# Substitutions in an antibody Fv against a plant peptidyl-prolyl isomerase

The starting design is an antibody Fv that sits across a short helix and neighbouring strands and loops of its target, a peptidyl-prolyl cis-trans isomerase from green plants (Viridiplantae). All structures and binding outcomes here are computed predictions, and none comes from an experiment.

Target sequence: MLWSLLGNFLALCASGYYDGTIFHRNIKGFMIQGGDPTGTGKGGTSIWGKKFNDEIRESLKHNARGVLSMANSGPNTNGSQFFITYGKQPHLNGLYTVFGRVIHGFEVLDLMEKTQTGTGDRPLAEIRINRVTIHANPLAG

Starting design: VH: QVQLVQSGAEVKKPGASVKVSCKAFGYTDTDYTIHWVRQAPGQGLEWVGWIYFGSGKTRYAQKFQGRVTMTRDTSISTAYMELSRLRSDDTAVYYCARLDLMKGPNLDSWGQGTMVTVSS VL: DIQMTQSPSSVSASVGDRVTIACQASQYIDEFLNWYQQRPGKAPQLLIYAASKLHSGVPSRFSGSGSGTDFTLTINSLQPEDFATYYCQQSESYPLTFGGGTKLEIK

Folding the sequences together gives this model.
């Protein structure tokens, strides 16, 4: 399945945009959010340098632990920020675009969830993306 | 502490429209949906729809599609529900209620209700 | 749409009694079941969310249990302020739907 949102995510991964970024917001039982190179929660942009439209699909729901979804500040305001769910979150369906899921490494997600947080739900011990490796790009010709 | 205050009772004739307001107090962010739930006299609760306060995105129960419009004004922290082509079976108390997106799928704060009476 | 069935529709009880109210969903809703209390002439108030979690400020004599399709609200040692109507509500999918209510009356 080829989406502008998935294409943006993969292009940002390939360009190294996420390398060294942190998860700046962690809420146990809810989700963990990252993808902002500034680390403040207010930054990040798409591969095109601007916000872009939602691609919400009724069949793709926040229905399990490990669902990947784009964070935004309203309809059609996607950039680079994303979150990973810690469990089923049906009230997010229709508001955020699901684009993927964890298929391996749930034990890492468990460790992330247990990390203590301070003001603004920020992890006290940094949780960092070191590198992203693309094993297959469905958008490559 | 969130408090939701609704506009006063309305009496309308069949075929008219009504617009109910719901003002939020003690509140600074927009990461919530305002749900509208109605209760006909002596009856249970019926979900009408929601509006996401952050963006104005809406979702309506199919029963009300084409007759209901939900809007909000972020500058005064107020949500609105307008129901058109009123019928006598629309007579009910209309509640607004808040769902905090970060706390989960529950309605954790309710307005006092607005009685809408539709009679000839 | 997910239909929610409450039983009983009414119950008479005395202060100090233990009361149990049942709620059944027409399909699997995991733990996405809330309970509300509505006193006469007042708005509903959240009591229990996620089937079993007490909302802030709710007395510990209230408890919820269940998962999947069958849920129970229990009130231990009834107090005078507990005489009200109780509604279950599923939040697994839209439209949100409520049970028909259980009216708890003083005996």
């Amino acid at each position: 399945m080829l989406w502008s949102l998935l294409g943006n995510f993969l292009a940002l991964c390939a360009s190294g945009y996420y390398d060294g970024t942190i998860f700046h917001r962690n809420i146990k039982g809810f989700m963990i959010q990252g993808g902002d190179p500034t680390g403040t929660g207010k930054g990040g942009t798409s591969i095109w340098g601007k916000k872009f439209n939602d691609e919400i699909r009724e069949s793709l729901k926040h229905n399990a632990r490990g669902v990947l979804s784009m964070a935004n500040s309203g309809p059609n305001t996607n950039g680079s920020q994303f979150f990973i769910t810690y469990g089923k979150q049906p009230h997010l369906n229709g508001l955020y675009t699901v684009f993927g899921r964890v298929i391996h490494g749930f034990e890492v997600l468990d460790l992330m969830e247990k990390t203590q947080t301070g003001t603004g739900d920020r992890p006290l011990a940094e949780i960092r993306i070191n590198r992203v490796t693309i094993h297959a790009n469905p958008l490559a010709g | 502490q969130v408090q939701l205050v609704q506009s006063g009772a309305e009496v309308k004739k069949p075929g008219a429209s009504v617009k109910v307001s719901c003002k939020a107090f003690g509140y600074t962010d927009t990461d919530y949906t305002i749900h509208w739930v109605r209760q006909a006299p002596g009856q249970g609760l019926e979900w009408v729809g929601w509006i996401y306060f952050g963006s104005g995105k809406t979702r309506y129960a199919q029963k009300f599609q084409g007759r209901v419009t939900m809007t909000r004004d972020t500058s005064i922290s107020t949500a609105y529900m307008e129901l058109s082509r009123l019928r006598s079976d629309d007579t009910a108390v209309y509640y607004c209620a808040r769902l905090d997106l970060m706390k989960g799928p529950n309605l954790d704060s309710w307005g006092q209700g607005t009685m809408v009476t539709v009679s000839s | 749409d997910i239909q929610m069935t409450q039983s009983p529709s009414s119950v008479s009880a005395s202060v100090g009694d233990r009361v149990t109210i049942a709620c059944q969903a027409s399909q699997y809703i995991d733990e996405f079941l809330n309970w509300y209390q509505q006193r006469p002439g007042k708005a509903p108030q959240l009591l229990i969310y996620a089937a079993s979690k007490l909302h802030s400020g709710v007395p510990s004599r209230f408890s919820g249990s269940g998962s999947g399709t069958d849920f129970t609200l229990t009130i231990n040692s009834l107090q005078p302020e507990d005489f009200a109507t109780y509604y279950c509500q599923q939040s697994e999918s839209y439209p949100l739907t409520f049970g028909g209510g259980t009216k708890l009356e003083i005996k």

Binder residues carry H: for the heavy chain or L: for the light chain, and target residues have no prefix. Numbering runs sequentially along each chain and follows no antibody scheme.

In CDR-H3, H:L99, H:L101 and H:P105 gather around the target's helical H91, while H:M102 reaches the strand residues R25 and F30. H:L101 also joins H:W50 and H:Y52 of CDR-H2 against the loop residue L95. Nearby, H:S55 touches P75 and H:K57 hydrogen-bonds to the G94 backbone. The light chain surrounds K88 with L:D30, L:F32 and L:E92.

## H:M102K and L:E92D

Problem: H:M102 rests against R25 and F30, and L:E92 in CDR-L3 lies along K88 and forms a salt bridge with it. What happens with a lysine at the first site and a shorter acid at the second?

Solution: The variant is predicted to bind more tightly and becomes the running best. H:K102 contacts I27 and F30 and pairs with D121, while L:D92 keeps the bridge to K88. H:L101 also gains contact with L92, and H:P105 with P90. Lysine may suit this spot by combining a nonpolar stem with a charged tip, though this variant cannot separate the two substitutions.

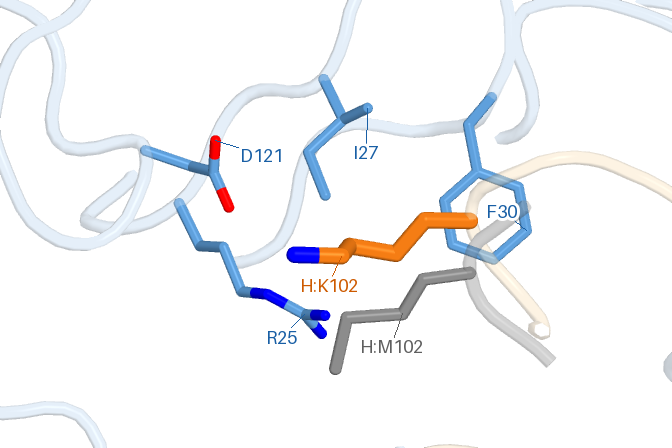
H:M102K beside R25, I27, F30 and D121, with the old side chain gray, the new one orange and target residues blue. Throughout, dashed lines are the polar contacts of just the one model drawn; the text counts only contacts that most of the models share.

## H:G104K and L:S91D

Problem: H:G104 in CDR-H3 only grazes H91, and L:S91 in CDR-L3 only grazes P90. How does the interface respond to charges at both sites?

Solution: Predicted binding is far weaker, and the running best stands. The variant cannot be placed reliably on the target, so its contacts are unknown. Larger, charged side chains may be costly to bury beside the helix.

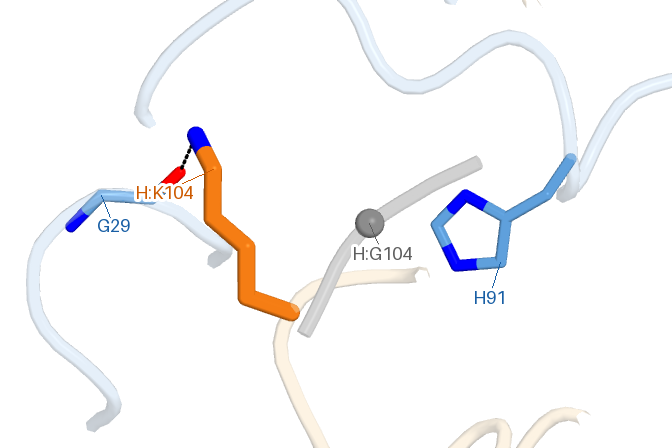
H:G104K with target residues G29 and H91.

## H:L101Y and H:P105A

Problem: H:L101 nestles against H91, L92 and L95, and its backbone hydrogen-bonds to H91. H:P105 covers P90 and H91. What do tyrosine and alanine do in their places?

Solution: Together they are predicted to diminish binding greatly, and neither is kept. No dependable pose emerges. Tyrosine may be too bulky for the leucine's niche, and losing proline may loosen CDR-H3.

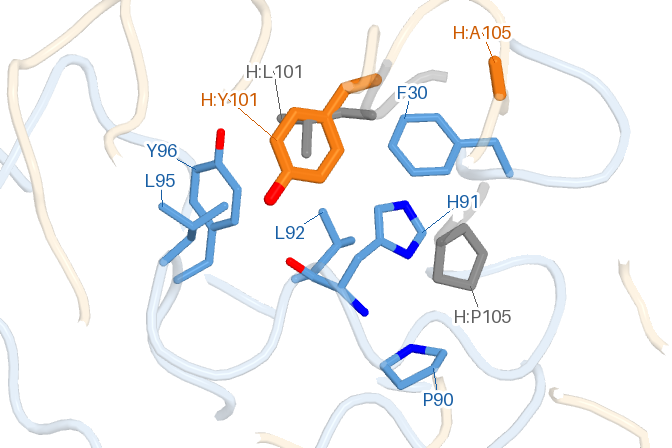
H:L101Y and H:P105A laid onto the earlier design's pose, near P90, H91, L92 and L95.

## H:R59Q and L:D30T

Problem: H:R59 in CDR-H2 forms a salt bridge with E58, as L:D30 in CDR-L1 does with K88. What follows when both become neutral and polar?

Solution: This variant is predicted to bind more weakly and is set aside. H:Q59 has no consistent partner, and L:T30 only brushes K88. Lost charge pairing is the likely cause, although the share of each bridge is unclear.

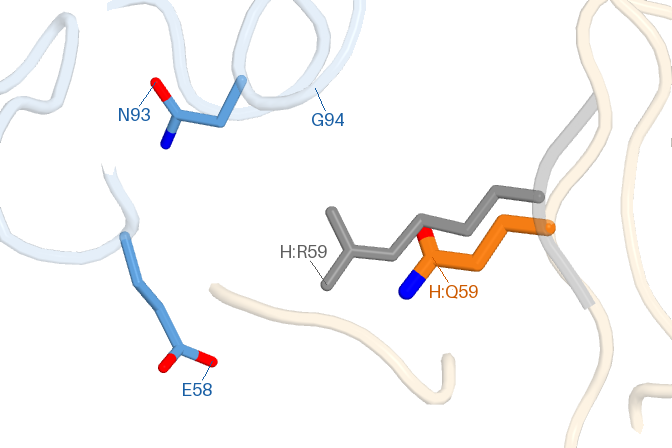
H:R59Q with E58, N93 and G94.

## H:Y52N and L:F32Y

Problem: H:Y52 leans on L95, and L:F32 in CDR-L1 lies against K88 and P90. What comes of trading the first ring for an amide and adding a hydroxyl to the second?

Solution: The pair is predicted to diminish binding sharply, so the running best is unchanged. H:N52 still touches L95, and L:Y32 keeps the ring's contacts while adding a hydrogen bond to the K88 backbone. These contacts do not explain the drop. Perhaps asparagine covers L95 less fully, or the hydroxyl is costly to bury.

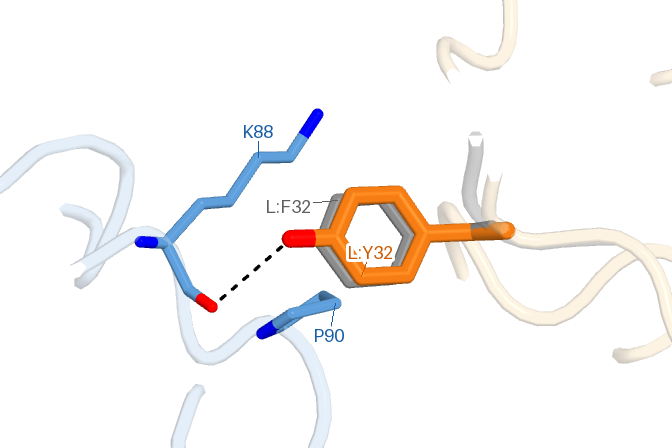
L:F32Y beside K88 and P90.

## L:F32Y and L:Y94N

Problem: L:F32, against K88 and P90, again becomes tyrosine. This time asparagine replaces L:Y94, a CDR-L3 residue that skims P90, H91 and N93. How does this pairing fare?

Solution: It is predicted to bind more weakly and is dropped. L:Y32 again bonds to the K88 backbone, while L:N94 makes no lasting contact. Both variants containing L:Y32 lose ground, which casts suspicion on it, but each also removes a tyrosine elsewhere.

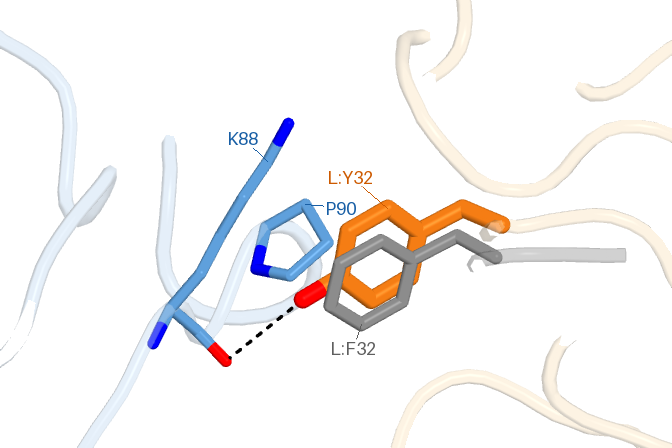
L:F32Y with target residues K88 and P90.

## H:S55N

Problem: H:S55 in CDR-H2 touches the loop residues G74 and P75 in the running best. What does a somewhat larger polar side chain do here?

Solution: Predicted binding is about the same, and serine stays. H:N55 meets the same residues and adds no hydrogen bond, suggesting that this site has room for either side chain.

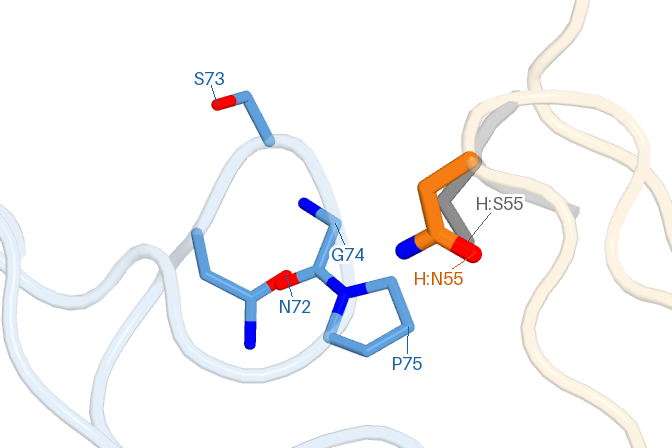
H:S55N beside N72, S73, G74 and P75.

## H:D31E

Problem: H:D31 in CDR-H1 forms a salt bridge with R25. Does lengthening the acid by one carbon matter?

Solution: The substitution is predicted to boost binding and joins the running best. H:E31 bridges to the same arginine, and H:K102 now lies close to R25, a like charge. The contacts alone do not account for the gain, but glutamate's extra reach may give the bridge better geometry.

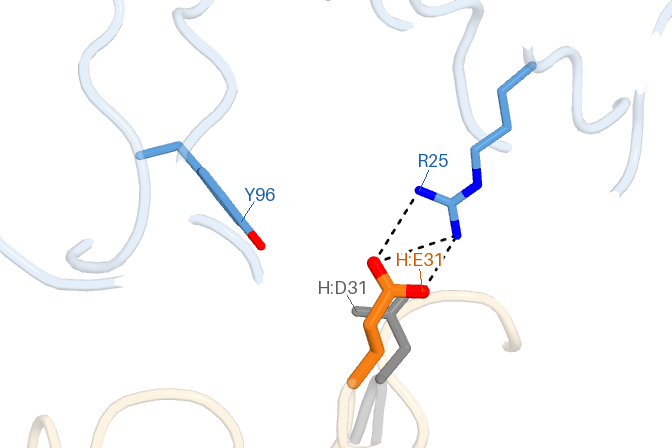
H:D31E with R25 and Y96.

## H:G104Y and L:D92Q

Problem: H:G104 sits at the fringe of H91, and L:D92 pairs with K88. What is the effect of a large ring at the first position and a neutral amide at the second?

Solution: Weaker binding is predicted, and neither substitution carries forward. L:Q92 loses the salt bridge and only grazes P90, while H:Y104 finds no stable partner. The H:K103 backbone gains a hydrogen bond to H91, and L:D30 settles against K88. Meanwhile H:P105 leaves P90, and H:K102 is no longer close to R25. Among these shifts, the lost bridge is a plausible cause.

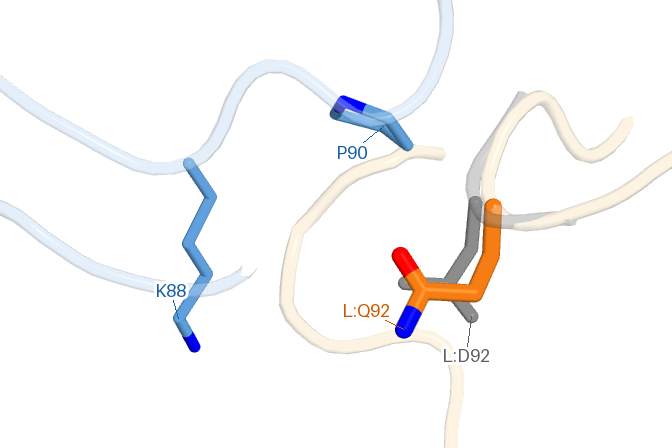
L:D92Q beside K88 and P90.

## H:R59K

Problem: H:R59 pairs with E58 in a target loop. What if lysine supplies the positive charge?

Solution: Predicted binding hardly moves, and arginine remains. H:K59 makes no persistent contact, so the E58 bridge appears dispensable. By inference, L:D30T is the likelier cause of the earlier loss alongside H:R59Q, although glutamine also removes a charge that lysine preserves.

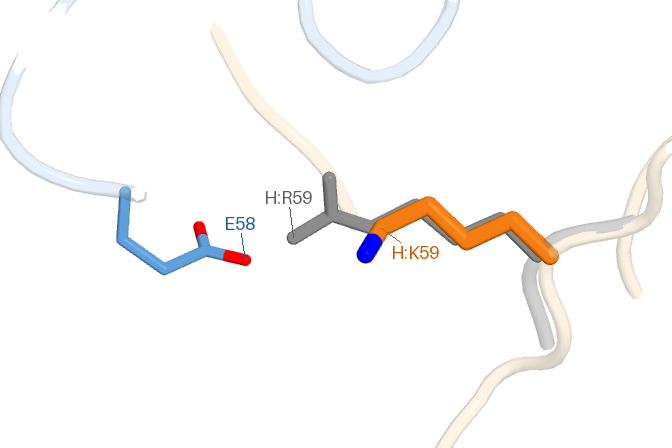
H:R59K with target residue E58.

## H:K57I and H:R59K

Problem: H:K57 in CDR-H2 now lies against P75 and L95, and H:R59 bridges to E58. What happens when isoleucine at the first site accompanies lysine at the second?

Solution: The variant is predicted to bind more weakly and is discarded. H:I57 makes only glancing contact with G94 and L95, and H:K59 again lacks a partner. Since H:R59K alone changes little, isoleucine is probably responsible. Its short, branched shape may fail to reach along the target's loops.

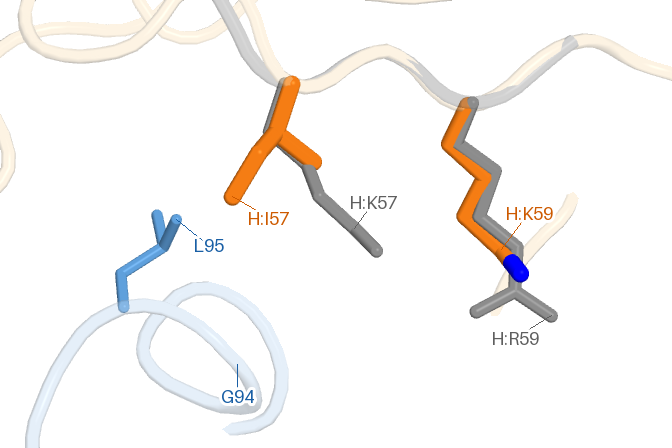
H:K57I and H:R59K near G94 and L95, with the old binder laid onto the new pose.

## H:G104Y

Problem: H:G104 has only a faint contact with H91. What does tyrosine do here on its own?

Solution: Binding is predicted to stay roughly level, so glycine is retained. H:Y104 does not engage the target steadily, although the H:K103 backbone again bonds to H91. This points to L:D92Q as the harmful half of the earlier pair, and suggests that the acid facing K88 matters.

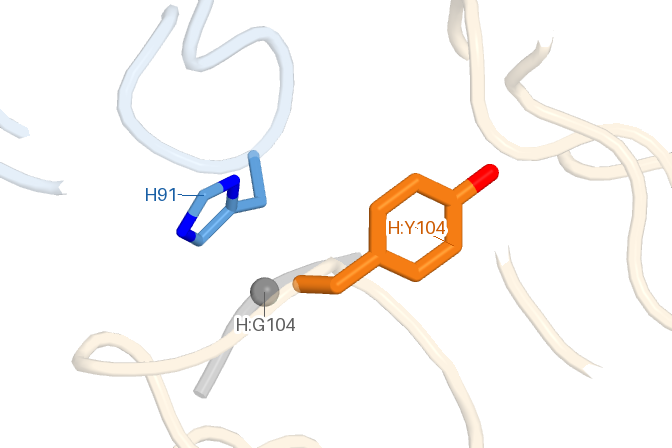
H:G104Y beside H91.

## L:D92E

Problem: L:D92 forms a salt bridge with K88. What does restoring the starting glutamate do?

Solution: Predicted binding is essentially unchanged, and aspartate stays. L:E92 keeps the bridge and also lies along K88. Charge seems to matter more than length here, which suggests that H:M102K supplies the gain in the first variant.

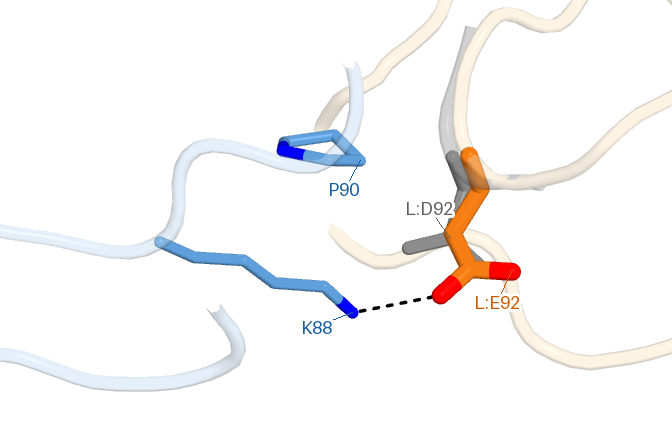
L:D92E with K88 and P90.

## H:L101G and H:K102F

Problem: H:L101 touches H91, L92 and L95, with a backbone hydrogen bond to H91. H:K102 lies over I27 and F30, near R25. How do glycine and phenylalanine fare in their places?

Solution: This variant is predicted to bind far more weakly and is not kept. Its pose is too uncertain to read. Glycine removes a central nonpolar side chain and makes the loop more flexible, which could explain the loss, though phenylalanine may also fit poorly.

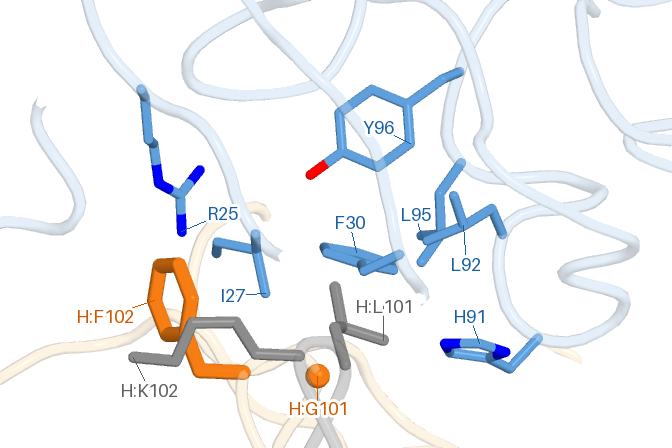
H:L101G and H:K102F laid onto the earlier design's pose, near I27, F30, H91, L92 and L95.

## H:K57Q and L:F32V

Problem: H:K57 contacts P75 and L95, while L:F32 contacts K88 and P90. What results from an uncharged glutamine and a smaller valine?

Solution: The pair is predicted to boost binding, and both enter the running best. H:Q57 keeps the lysine's contacts and hydrogen-bonds to the G94 backbone. L:V32 touches K88 but not P90. Elsewhere, H:Y52 loses a hydrogen bond to Y96, and H:S55 leaves G74. Glutamine may offer the reach and polar tip that isoleucine lacks, but valine could also contribute.

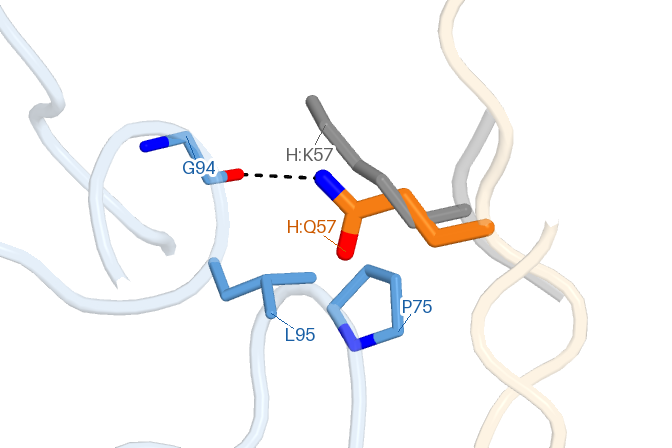
H:K57Q beside P75, G94 and L95.

## H:Q57K and L:D92E

Problem: H:Q57 touches P75 and L95 and bonds to the G94 backbone, and L:D92 pairs with K88. What if both return to their starting residues?

Solution: The reversal is predicted to diminish binding, and the running best holds. H:K57 and L:E92 make the same contacts as the residues they replace, leaving the loss unexplained. Because L:D92E is neutral in an earlier background, the likelier reading is that H:57 prefers glutamine, for some reason beyond the G94 bond.

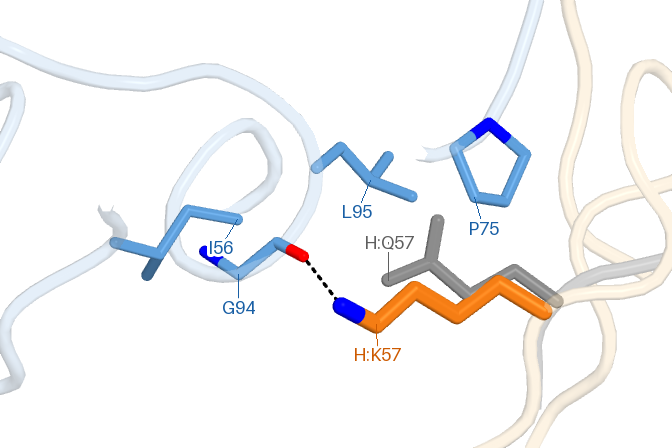
H:Q57K with I56, P75, G94 and L95.

## H:K102L and L:V32F

Problem: H:K102 rests on I27 and F30, close to the positive R25, and L:V32 touches K88. What happens when leucine removes the like charge and phenylalanine returns?

Solution: Much weaker binding is predicted, and both substitutions are rejected. H:L102 touches only F30, H:L101 loses L92, and L:F32 regains P90. Since earlier running bests tolerate L:F32, leucine is the stronger suspect, though it is not tested alone. Like the starting methionine, it lacks the I27 contact that lysine makes.

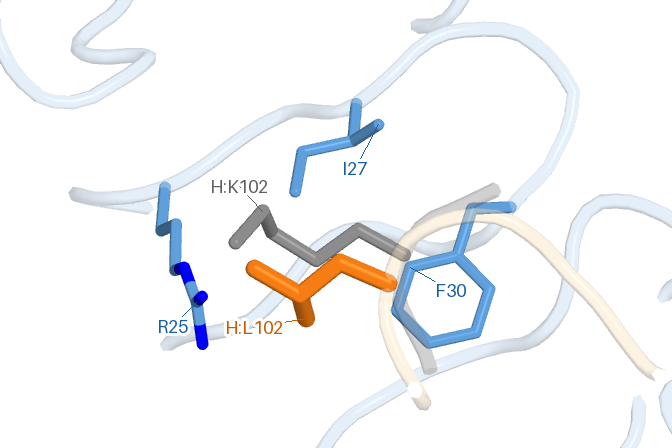
H:K102L beside R25, I27 and F30.

## The final design

The overall best carries H:D31E, H:K57Q, H:M102K, L:F32V and L:E92D. It is predicted to bind far more tightly than the starting design, and its interface is modelled with confidence.

Final design: VH: QVQLVQSGAEVKKPGASVKVSCKAFGYTDTEYTIHWVRQAPGQGLEWVGWIYFGSGQTRYAQKFQGRVTMTRDTSISTAYMELSRLRSDDTAVYYCARLDLKKGPNLDSWGQGTMVTVSS VL: DIQMTQSPSSVSASVGDRVTIACQASQYIDEVLNWYQQRPGKAPQLLIYAASKLHSGVPSRFSGSGSGTDFTLTINSLQPEDFATYYCQQSDSYPLTFGGGTKLEIK

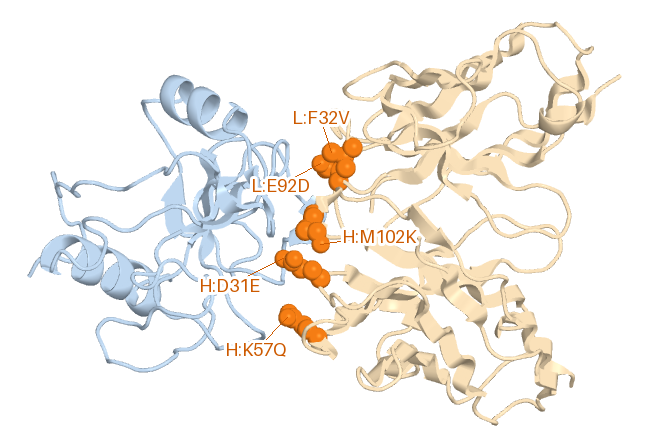
The whole final complex, with the target pale blue, the binder pale orange and side chains that differ from the start as orange spheres.

## What this target wants from a binder

The predictions favor a nonpolar core over P90, H91, L92 and L95, built from H:L99, H:L101 and H:P105 with the rings of H:W50 and H:Y52. Around it, they favor glutamate at H:31 for R25, lysine at H:102 across I27 and F30, and glutamine at H:57 along P75, G94 and L95. K88 appears best served by aspartate at L:30 and either acid at L:92, with valine accommodated at L:32. There is some freedom at H:55, H:59 and H:104, where asparagine, lysine and tyrosine, respectively, change little.

The predictions disfavor variants that replace H:L101 with tyrosine or glycine, remove H:P105 or H:Y52, or neutralize the acids around K88. They also disfavor those with isoleucine at H:57, leucine or phenylalanine at H:102, tyrosine at L:32, or new charges at H:104 and L:91. Most of these warnings rest on paired substitutions, so blame on any single residue remains an inference.